# A minibinder for the beta-glucoside-specific PTS IIA component

The surface this binder covers is a mostly helical face of the IIA component of a beta-glucoside-specific phosphotransferase system (PTS) from Bacilli. The 90-residue minibinder lays its second and third helices, and the loop between them, across that face. Every structure and outcome here comes from computation, and no affinity has been measured.

Target sequence: MADNNELTTELDSMAIILHAGNAKSCAFEALKEVKERNTEAFTRKITEAKEEIKLAHRAHAELLRKLSSENRMKEVDLLLVHAEGHLSSTDIAVDMIRELGEIYQWKWSLSNE

Starting binder: GEEDVEEIVEAMRKKVRDRYKRFYDRDNEEAKLIFSQLFDVVQSILDIELEVDDPSSVKKVVKKMEALLSYYEDELRKELLALFDDDDDD

Modelled complex:
């Protein structure tokens, strides 16, 4: 009989990492798109990044709920801490890339385009 | 002869490294992880800026990036303390 608690917690932490990684990737693709005047693609890719952040936050909230309901909040491990670090840095990265990319969107929206 | 994109980006890389060293908290492993990842993100953004053939736009982006880093230094420190100091035994 395998220890399902370890496997389930590890899978939940990996889901957070996966979705945070996808969000960063989408955001960097958006920045490359706006550099090349592809402002519609910039907006779409930022929206996709935000959707992945929502999935990462949902996965994180579900894991915390599980640990809380089992009175195991003290069992936060290094993988979960690492996953939370990815989520925090991804939130910031997407916000920064959006704000920096808007400089290029503004540049391209001027009448002499 | 003006500032070219490489000069602007490399000056900012130095500023980012210096901020990371001052900001780095060796006594807090969670802070180390998050700041290391933020440092990598900023360096990757600067790699993208090297490909922009418009020094004026790159200068504006770098100025904004520096302002955002200052803002997030405060927010990250607060968030890290709140995330890992949620040990009230209610």
């Amino acid at each position: 009989m395998a220890d399902n608690n370890e496997l389930t917690t590890e899978l939940d932490s990996m889901a957070i990492i996966l979705h945070a990684g996808n969000a960063k990737s989408c955001a960097f693709e958006a920045l490359k798109e706006v550099k090349e005047r592809n402002t519609e693609a910039f907006t779409r890719k930022i929206t996709e990044a935000k959707e992945e952040i929502k999935l990462a936050h949902r996965a994180h909230a579900e894991l915390l709920r599980k640990l809380s309901s089992e009175n195991r909040m003290k069992e936060v491990d290094l993988l979960l801490v690492h996953a939370e670090g990815h989520l925090s840095s991804t939130d910031i990265a997407v916000d920064m890339i959006r704000e920096l990319g808007e400089i290029y969107q503004w540049k391209w929206s001027l009448s002499n385009e | 002869g003006e500032e070219d994109v490489e000069e602007i980006v490399e000056a900012m890389r130095k500023k980012v490294r210096d901020r990371y060293k001052r900001f780095y908290d060796r006594d807090n492993e969670e802070a180390k992880l998050i700041f290391s990842q933020l440092f990598d993100v900023v360096q990757s953004i600067l790699d993208i800026e090297l490909e922009v053939d418009d020094p004026s736009s790159v200068k504006k982006v770098v100025k904004k990036m520096e302002a955002l880093l200052s803002y997030y230094e405060d927010e990250l420190r607060k968030e890290l303390l709140a995330l890992f100091d949620d040990d009230d035994d209610d």

All mutations are in the binder. Each candidate is made from, and compared with, the working design, which is the best so far.

## The second helix and the loop

Is binding impaired by Ile34→Leu + Val41→Ala + Val52→Leu? Yes, severely, by prediction. Originally, Ile34 rests on the target's Gly85 and Ser88, Val41 on its Phe28 and Ala93, and the loop's Val52 on its Lys35 and Tyr104. The candidate has no reliable pose, so its contacts cannot identify a culprit.

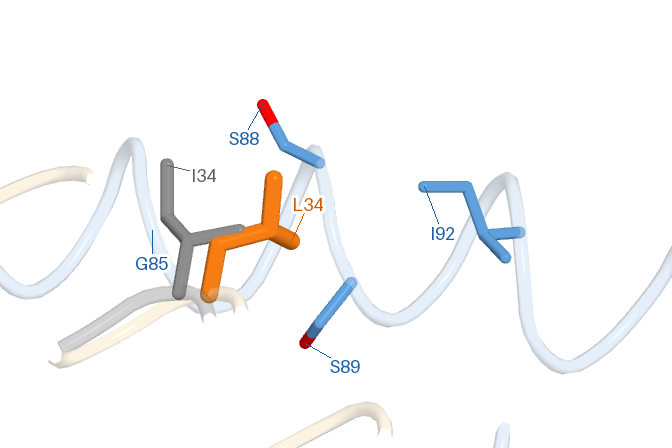
Ile34→Leu, laid onto the earlier pose near the target's Gly85 and Ser88, with the old side chain gray, the new one orange and target residues blue. Only one of the repeated predictions is pictured each time, with dashes for its possible hydrogen bonds; the description keeps to bonds found in a majority of the models.

What about Ile34→Leu alone: good idea or bad idea for binding? Bad idea; predicted binding drops sharply, again without a trustworthy pose. Leucine has isoleucine's size but branches farther from the backbone, which suggests that shape matters against the shallow surface at the target's Gly85. The starting binder remains the working design.

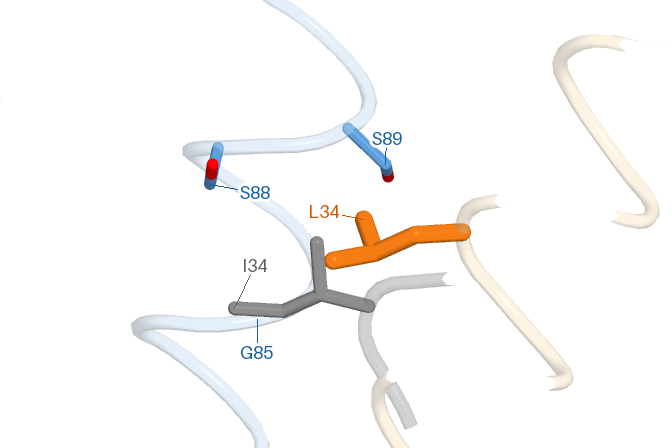
Ile34→Leu beside the target's Gly85, Ser88 and Ser89.

## Across both helices

Does the Ser57→Leu + Ala82→Ile candidate bind less or more avidly? More avidly, the prediction says, and it becomes the working design. On the third helix, Ser57 touches the target's Tyr104 and hydrogen-bonds to its Lys107; leucine trades that bond for packing against both. Binder Lys60 also gains contact with the target's Ile103 and Trp106. Position 82 has no lasting target contact either way, so nonpolar packing at 57 is the likelier cause, though it is not isolated.

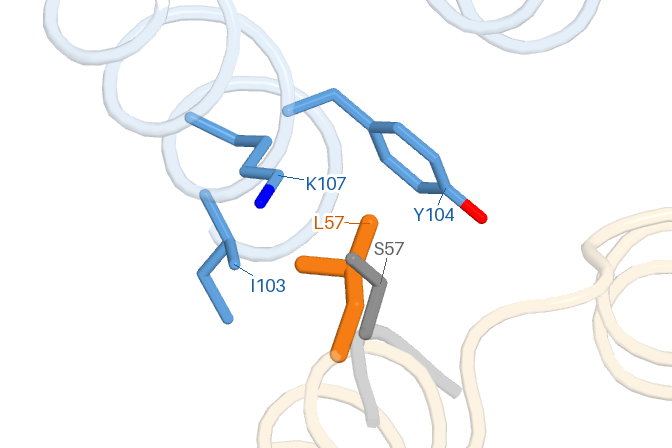
Ser57→Leu with the target's Ile103, Tyr104 and Lys107.

Would you expect Leu38→Tyr to loosen the binder's hold? It tightens the modelled hold, and is carried forward. Both side chains lie against the target's Ile92, while neighboring contacts rearrange: binder Gln37 moves its hydrogen bond from the target's Ser89 to His82. The broader ring may seat the second helix better.

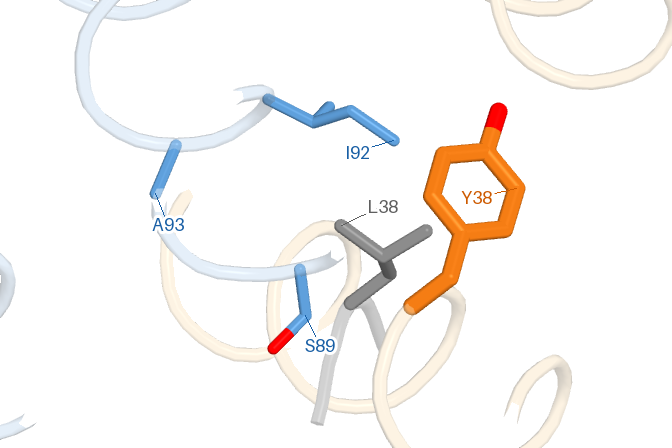
Leu38→Tyr near the target's Ser89, Ile92 and Ala93.

Is Val52→Leu + Tyr72→His tolerated without loss of affinity? Yes, predicted affinity even improves, and both mutations join the working design. Loop position 52 shifts from the target's Lys35 to Ile103 while staying on Tyr104. On the third helix, histidine keeps tyrosine's contact with the target's Ile92 and hydrogen bond to Asp95, and exchanges Met96 for Asp91. A smaller polar ring plausibly suits this acidic patch, but either mutation could supply the gain.

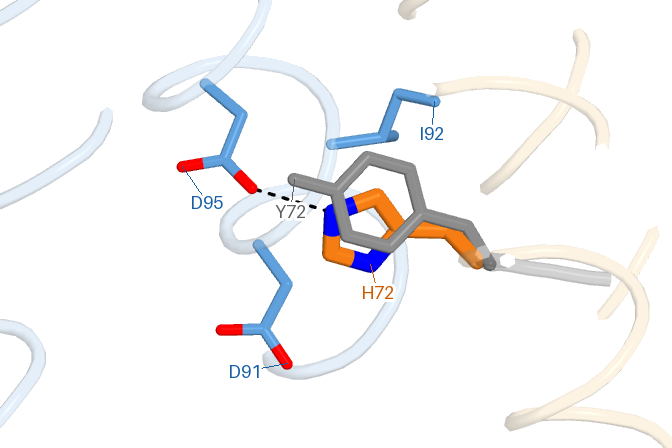
Tyr72→His with the target's Asp91, Ile92 and Asp95, the old binder laid onto the new pose.

Does Ile34→Leu + Lys60→Ile impair binding? Yes, heavily in the model, and the pair is dropped. Ile34 now sits against the target's Val81, Glu84 and Gly85, whereas leucine only grazes that area. Ile60 reaches the target's Ile103, which lysine does not steadily touch in this working design. Given its earlier result alone, Leu34 is the main suspect.

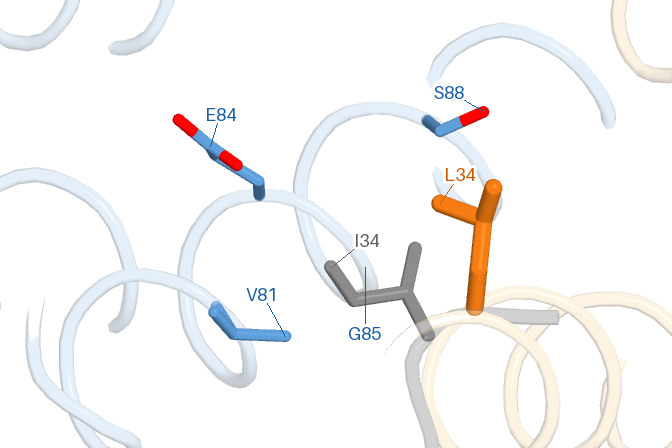
Ile34→Leu among the target's Val81, Glu84, Gly85 and Ser88.

## The middle of the interface and its edges

Is Leu68→His a good or bad idea for binding? Neither, really. Predicted binding holds steady, and leucine stays. Leu68 lies on the target's Asp95 and Met96; histidine leaves Met96 and hydrogen-bonds to Glu99, which loses its salt bridge to binder Lys64. The gains and losses may simply cancel.

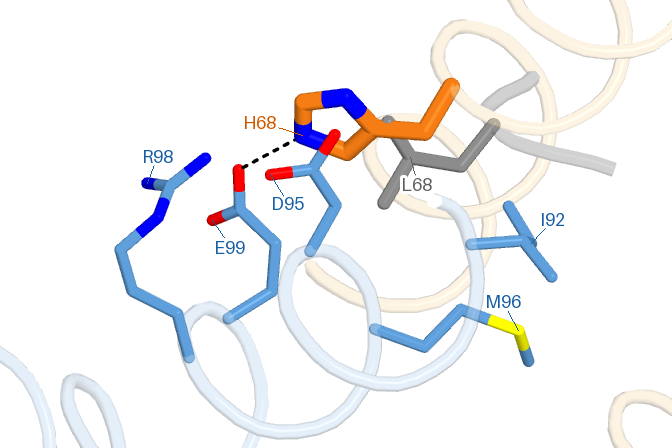
Leu68→His near the target's Asp95, Met96 and Glu99.

Will Ile45→Ser + Leu50→Trp make the binder less or more avid? Far less avid, as computed, so neither is kept. Ile45 spans the target's Phe28, Ala93 and Met96, but small, polar serine retains only Met96. In the loop, Leu50 rests on the target's Leu100 and makes a backbone hydrogen bond to Tyr104; tryptophan merely brushes Tyr104. Both sites lose nonpolar packing, and either could account for the drop.

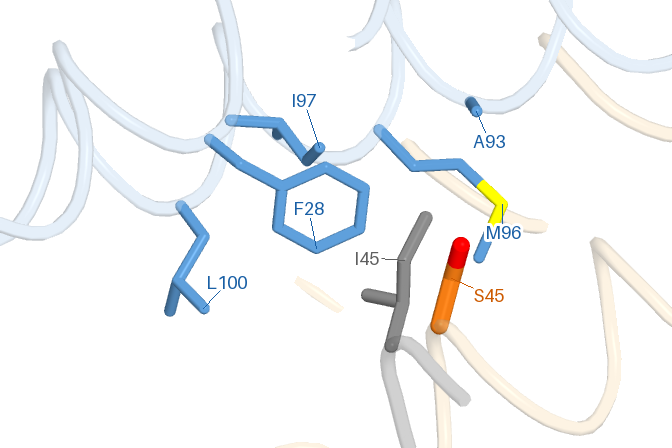
Ile45→Ser facing the target's Phe28, Ala93 and Met96.

Would Ile48→Phe + Leu50→Ala + Leu76→Phe loosen the hold? Yes, the predicted hold loosens greatly, and the working design stands. At the end of the second helix, Phe48 adds the target's Leu31 and Lys32 to isoleucine's Phe28 and Lys35. However, Ala50 gives up the target's Leu100 and Tyr104, and Phe76 on the third helix leaves its Ser88. These losses may outweigh the extra reach.

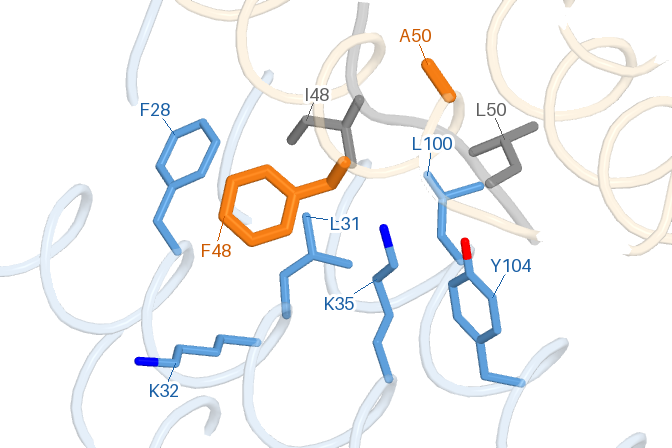
Ile48→Phe + Leu50→Ala with the target's Phe28, Leu31, Lys32, Lys35, Leu100 and Tyr104.

Can the binder tolerate Val42→Ala without losing affinity? No, much of the predicted affinity is lost, so valine stays. From the second helix it presses on the target's Ile92 and Met96, and alanine holds neither. Removing two methyl groups probably leaves a gap in the nonpolar center.

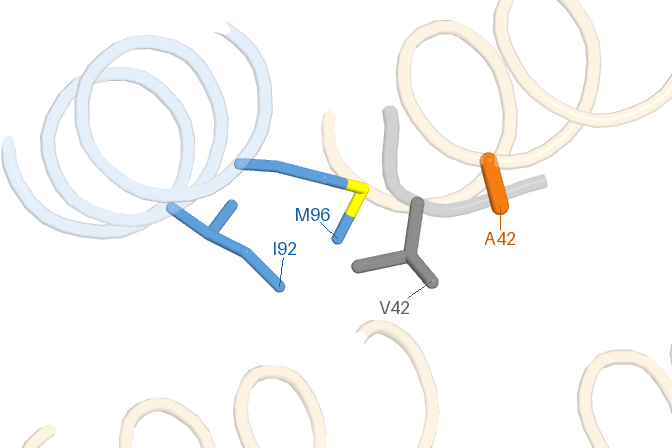
Val42→Ala opposite the target's Ile92 and Met96.

Is binding impaired by Gln37→Arg + Ile45→Asn + Leu52→Ala? Yes, badly, according to the prediction, and all are discarded. Gln37 normally touches the target's Gly85, Ile45 its patch around Phe28, and Leu52 its Ile103 and Tyr104. No dependable pose emerges. Polar asparagine at 45 could be the trouble, echoing serine, but neither is tested alone.

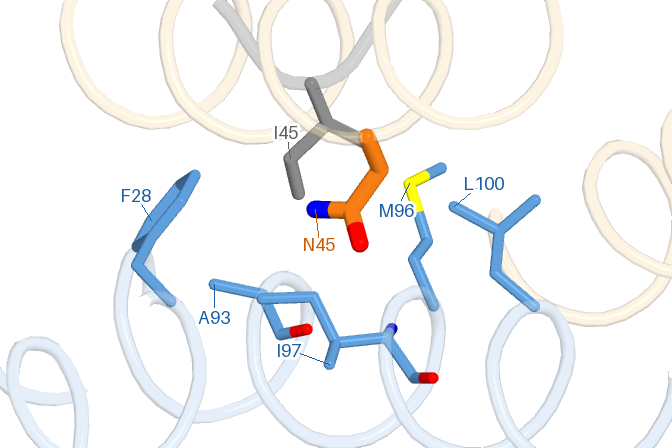
Ile45→Asn, laid onto the earlier pose near the target's Phe28, Ala93 and Met96.

How about Val42→Phe + Glu51→Ile + Lys64→Glu: good idea or bad? Bad; modelled binding collapses, no credible pose is found, and nothing is kept. Phenylalanine may crowd valine's place against the target's Ile92 and Met96. Glutamate at 64 would turn a salt bridge with the target's Glu99 into repulsion. The loop's Glu51 has only glancing contacts to lose. The effects cannot be separated.

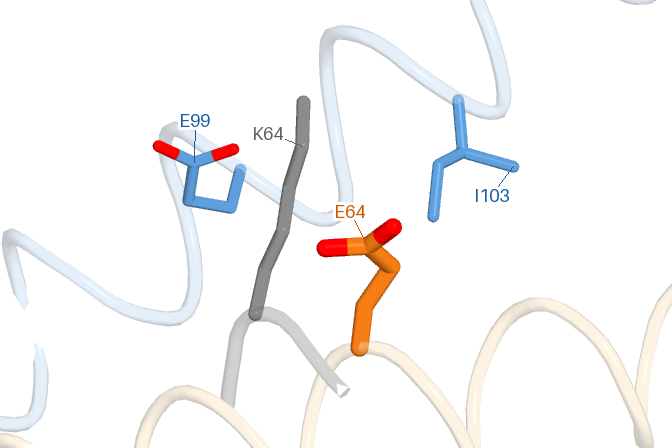
Lys64→Glu beside the target's Glu99 and Ile103.

Does Ile34→Leu + Lys60→Ile + Leu68→Tyr give less or more avid binding? Much less avid, by prediction, and it is set aside. Tyr68 keeps leucine's partners, adds the target's Ile92 and hydrogen-bonds to Asp95, while Ile60 again meets the target's Ile103. But Leu34 holds only the target's Val81, and binder Val42 loses its contacts. The first two mutations already fare poorly together, so this says little about tyrosine.

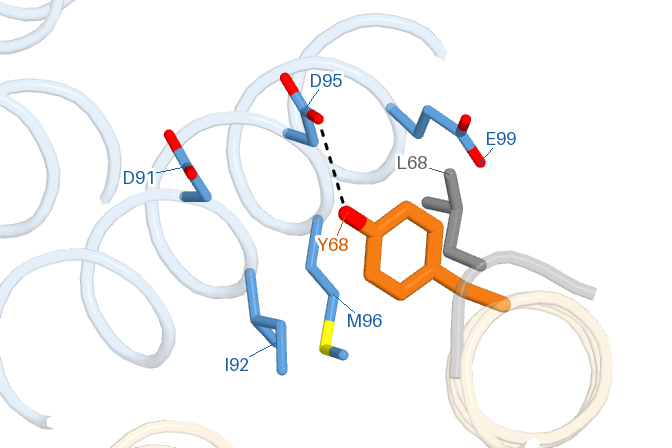
Leu68→Tyr near the target's Ile92, Asp95 and Met96.

Would you expect Tyr38→Trp + Leu50→Phe to loosen the hold? The computed hold is about unchanged, and the working design stays. Tryptophan keeps tyrosine's contacts with the target's Ser88 and Ile92, adding Ser89 and a hydrogen bond to the Ser88 backbone. Phe50 reproduces leucine's contacts with the target's Leu100 and Tyr104. Both sites seem to accept these larger rings, with no net benefit.

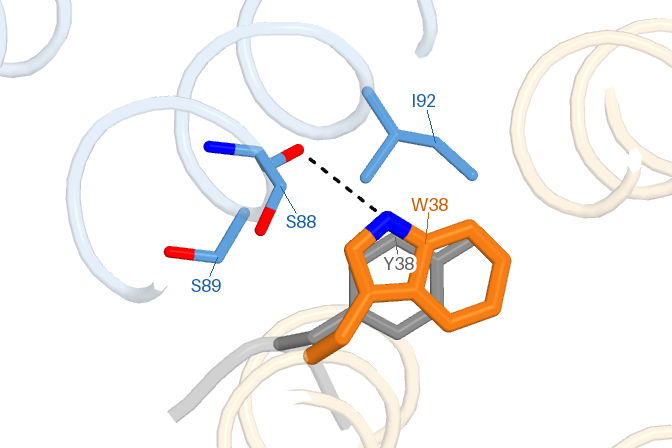
Tyr38→Trp with the target's Ser88, Ser89 and Ile92.

## The loop and its flanking helices

Is Glu51→Asp + Val61→Ala + Met65→Phe tolerated without loss of affinity? Yes, and predicted affinity rises, making this the working design. Where Glu51 only skims the target, the shorter aspartate forms a salt bridge with its Lys35 and a hydrogen bond with Tyr104. Binder Glu49 also pairs with that lysine. On the third helix, Ala61 largely withdraws from the target's Leu100 and Ile103, and Phe65 keeps Met96 but leaves Leu100. Better charge pairing is a plausible explanation, though no mutation is isolated.

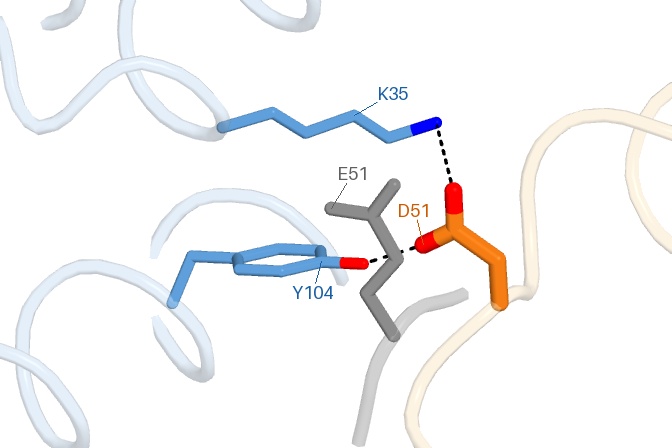
Glu51→Asp with the target's Lys35 and Tyr104.

Does Gln37→Thr impair binding? No, binding is predicted to be preserved, and without a gain glutamine stays. Both residues touch the target's Gly85, so glutamine's extra length appears dispensable.

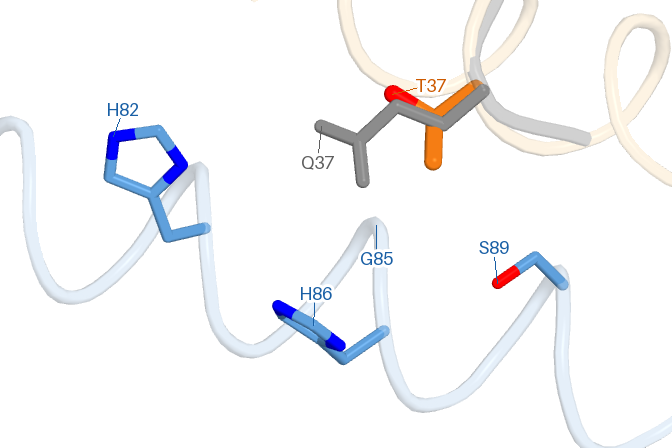
Gln37→Thr near the target's His82, Gly85 and His86.

Is Gln37→Tyr + Glu49→Leu good or bad for binding? Neither; predicted binding stays about level, and the pair is not adopted. Tyr37 keeps the target's Gly85, adds His82 and His86, and hydrogen-bonds to His82. Leu49 trades glutamate's contacts with the target's Phe28, Leu31 and Lys35, including the salt bridge, for Leu100. Gains at one site may offset losses at the other.

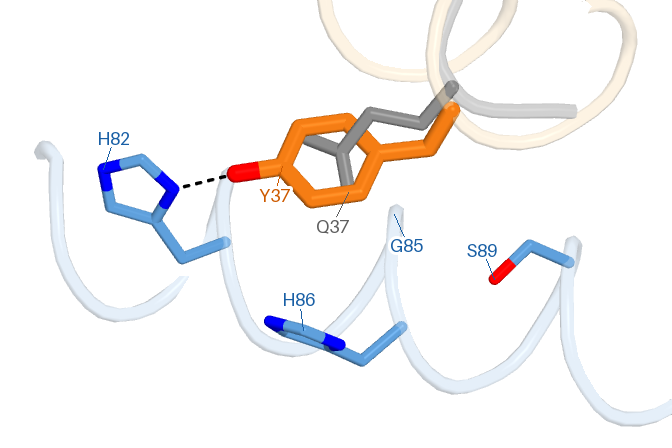
Gln37→Tyr with the target's His82, Gly85 and His86.

## What this target wants

The best design overall carries Leu38→Tyr + Glu51→Asp + Val52→Leu + Ser57→Leu + Val61→Ala + Met65→Phe + Tyr72→His + Ala82→Ile. It is predicted to bind far better than the start, with a confidently modelled interface.

Final binder: GEEDVEEIVEAMRKKVRDRYKRFYDRDNEEAKLIFSQYFDVVQSILDIELDLDDPSLVKKAVKKFEALLSYHEDELRKELLILFDDDDDD

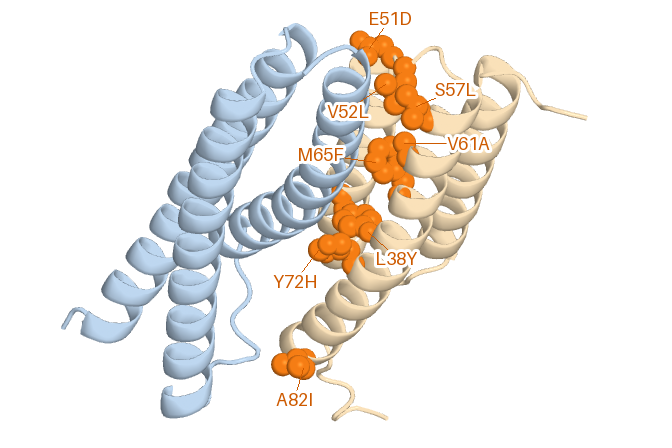
The final complex, with the target pale blue, the binder pale orange and side chains that differ from the start as orange spheres.

The predictions favor closely fitted nonpolar side chains along the binder's second helix: Ile34 against the target's Val81 and Gly85, Val42 against its Ile92 and Met96, and probably Ile45 against its Phe28 and Ala93. They also favor an aromatic ring at binder position 38, over the target's Ile92.

With less certainty, since these mutations arrive in groups, they favor binder leucines at 52 and 57 near the target's Tyr104 and Lys107, Asp51 facing its Lys35, and His72 beside its Asp95. Binder positions 37 and 68 leave some freedom.

The clearest things to avoid are leucine at 34 and alanine at 42. Polar residues at 45, alanine or tryptophan at 50, and a negative charge at 64 facing the target's Glu99 are also suspect, though each appears only alongside other mutations.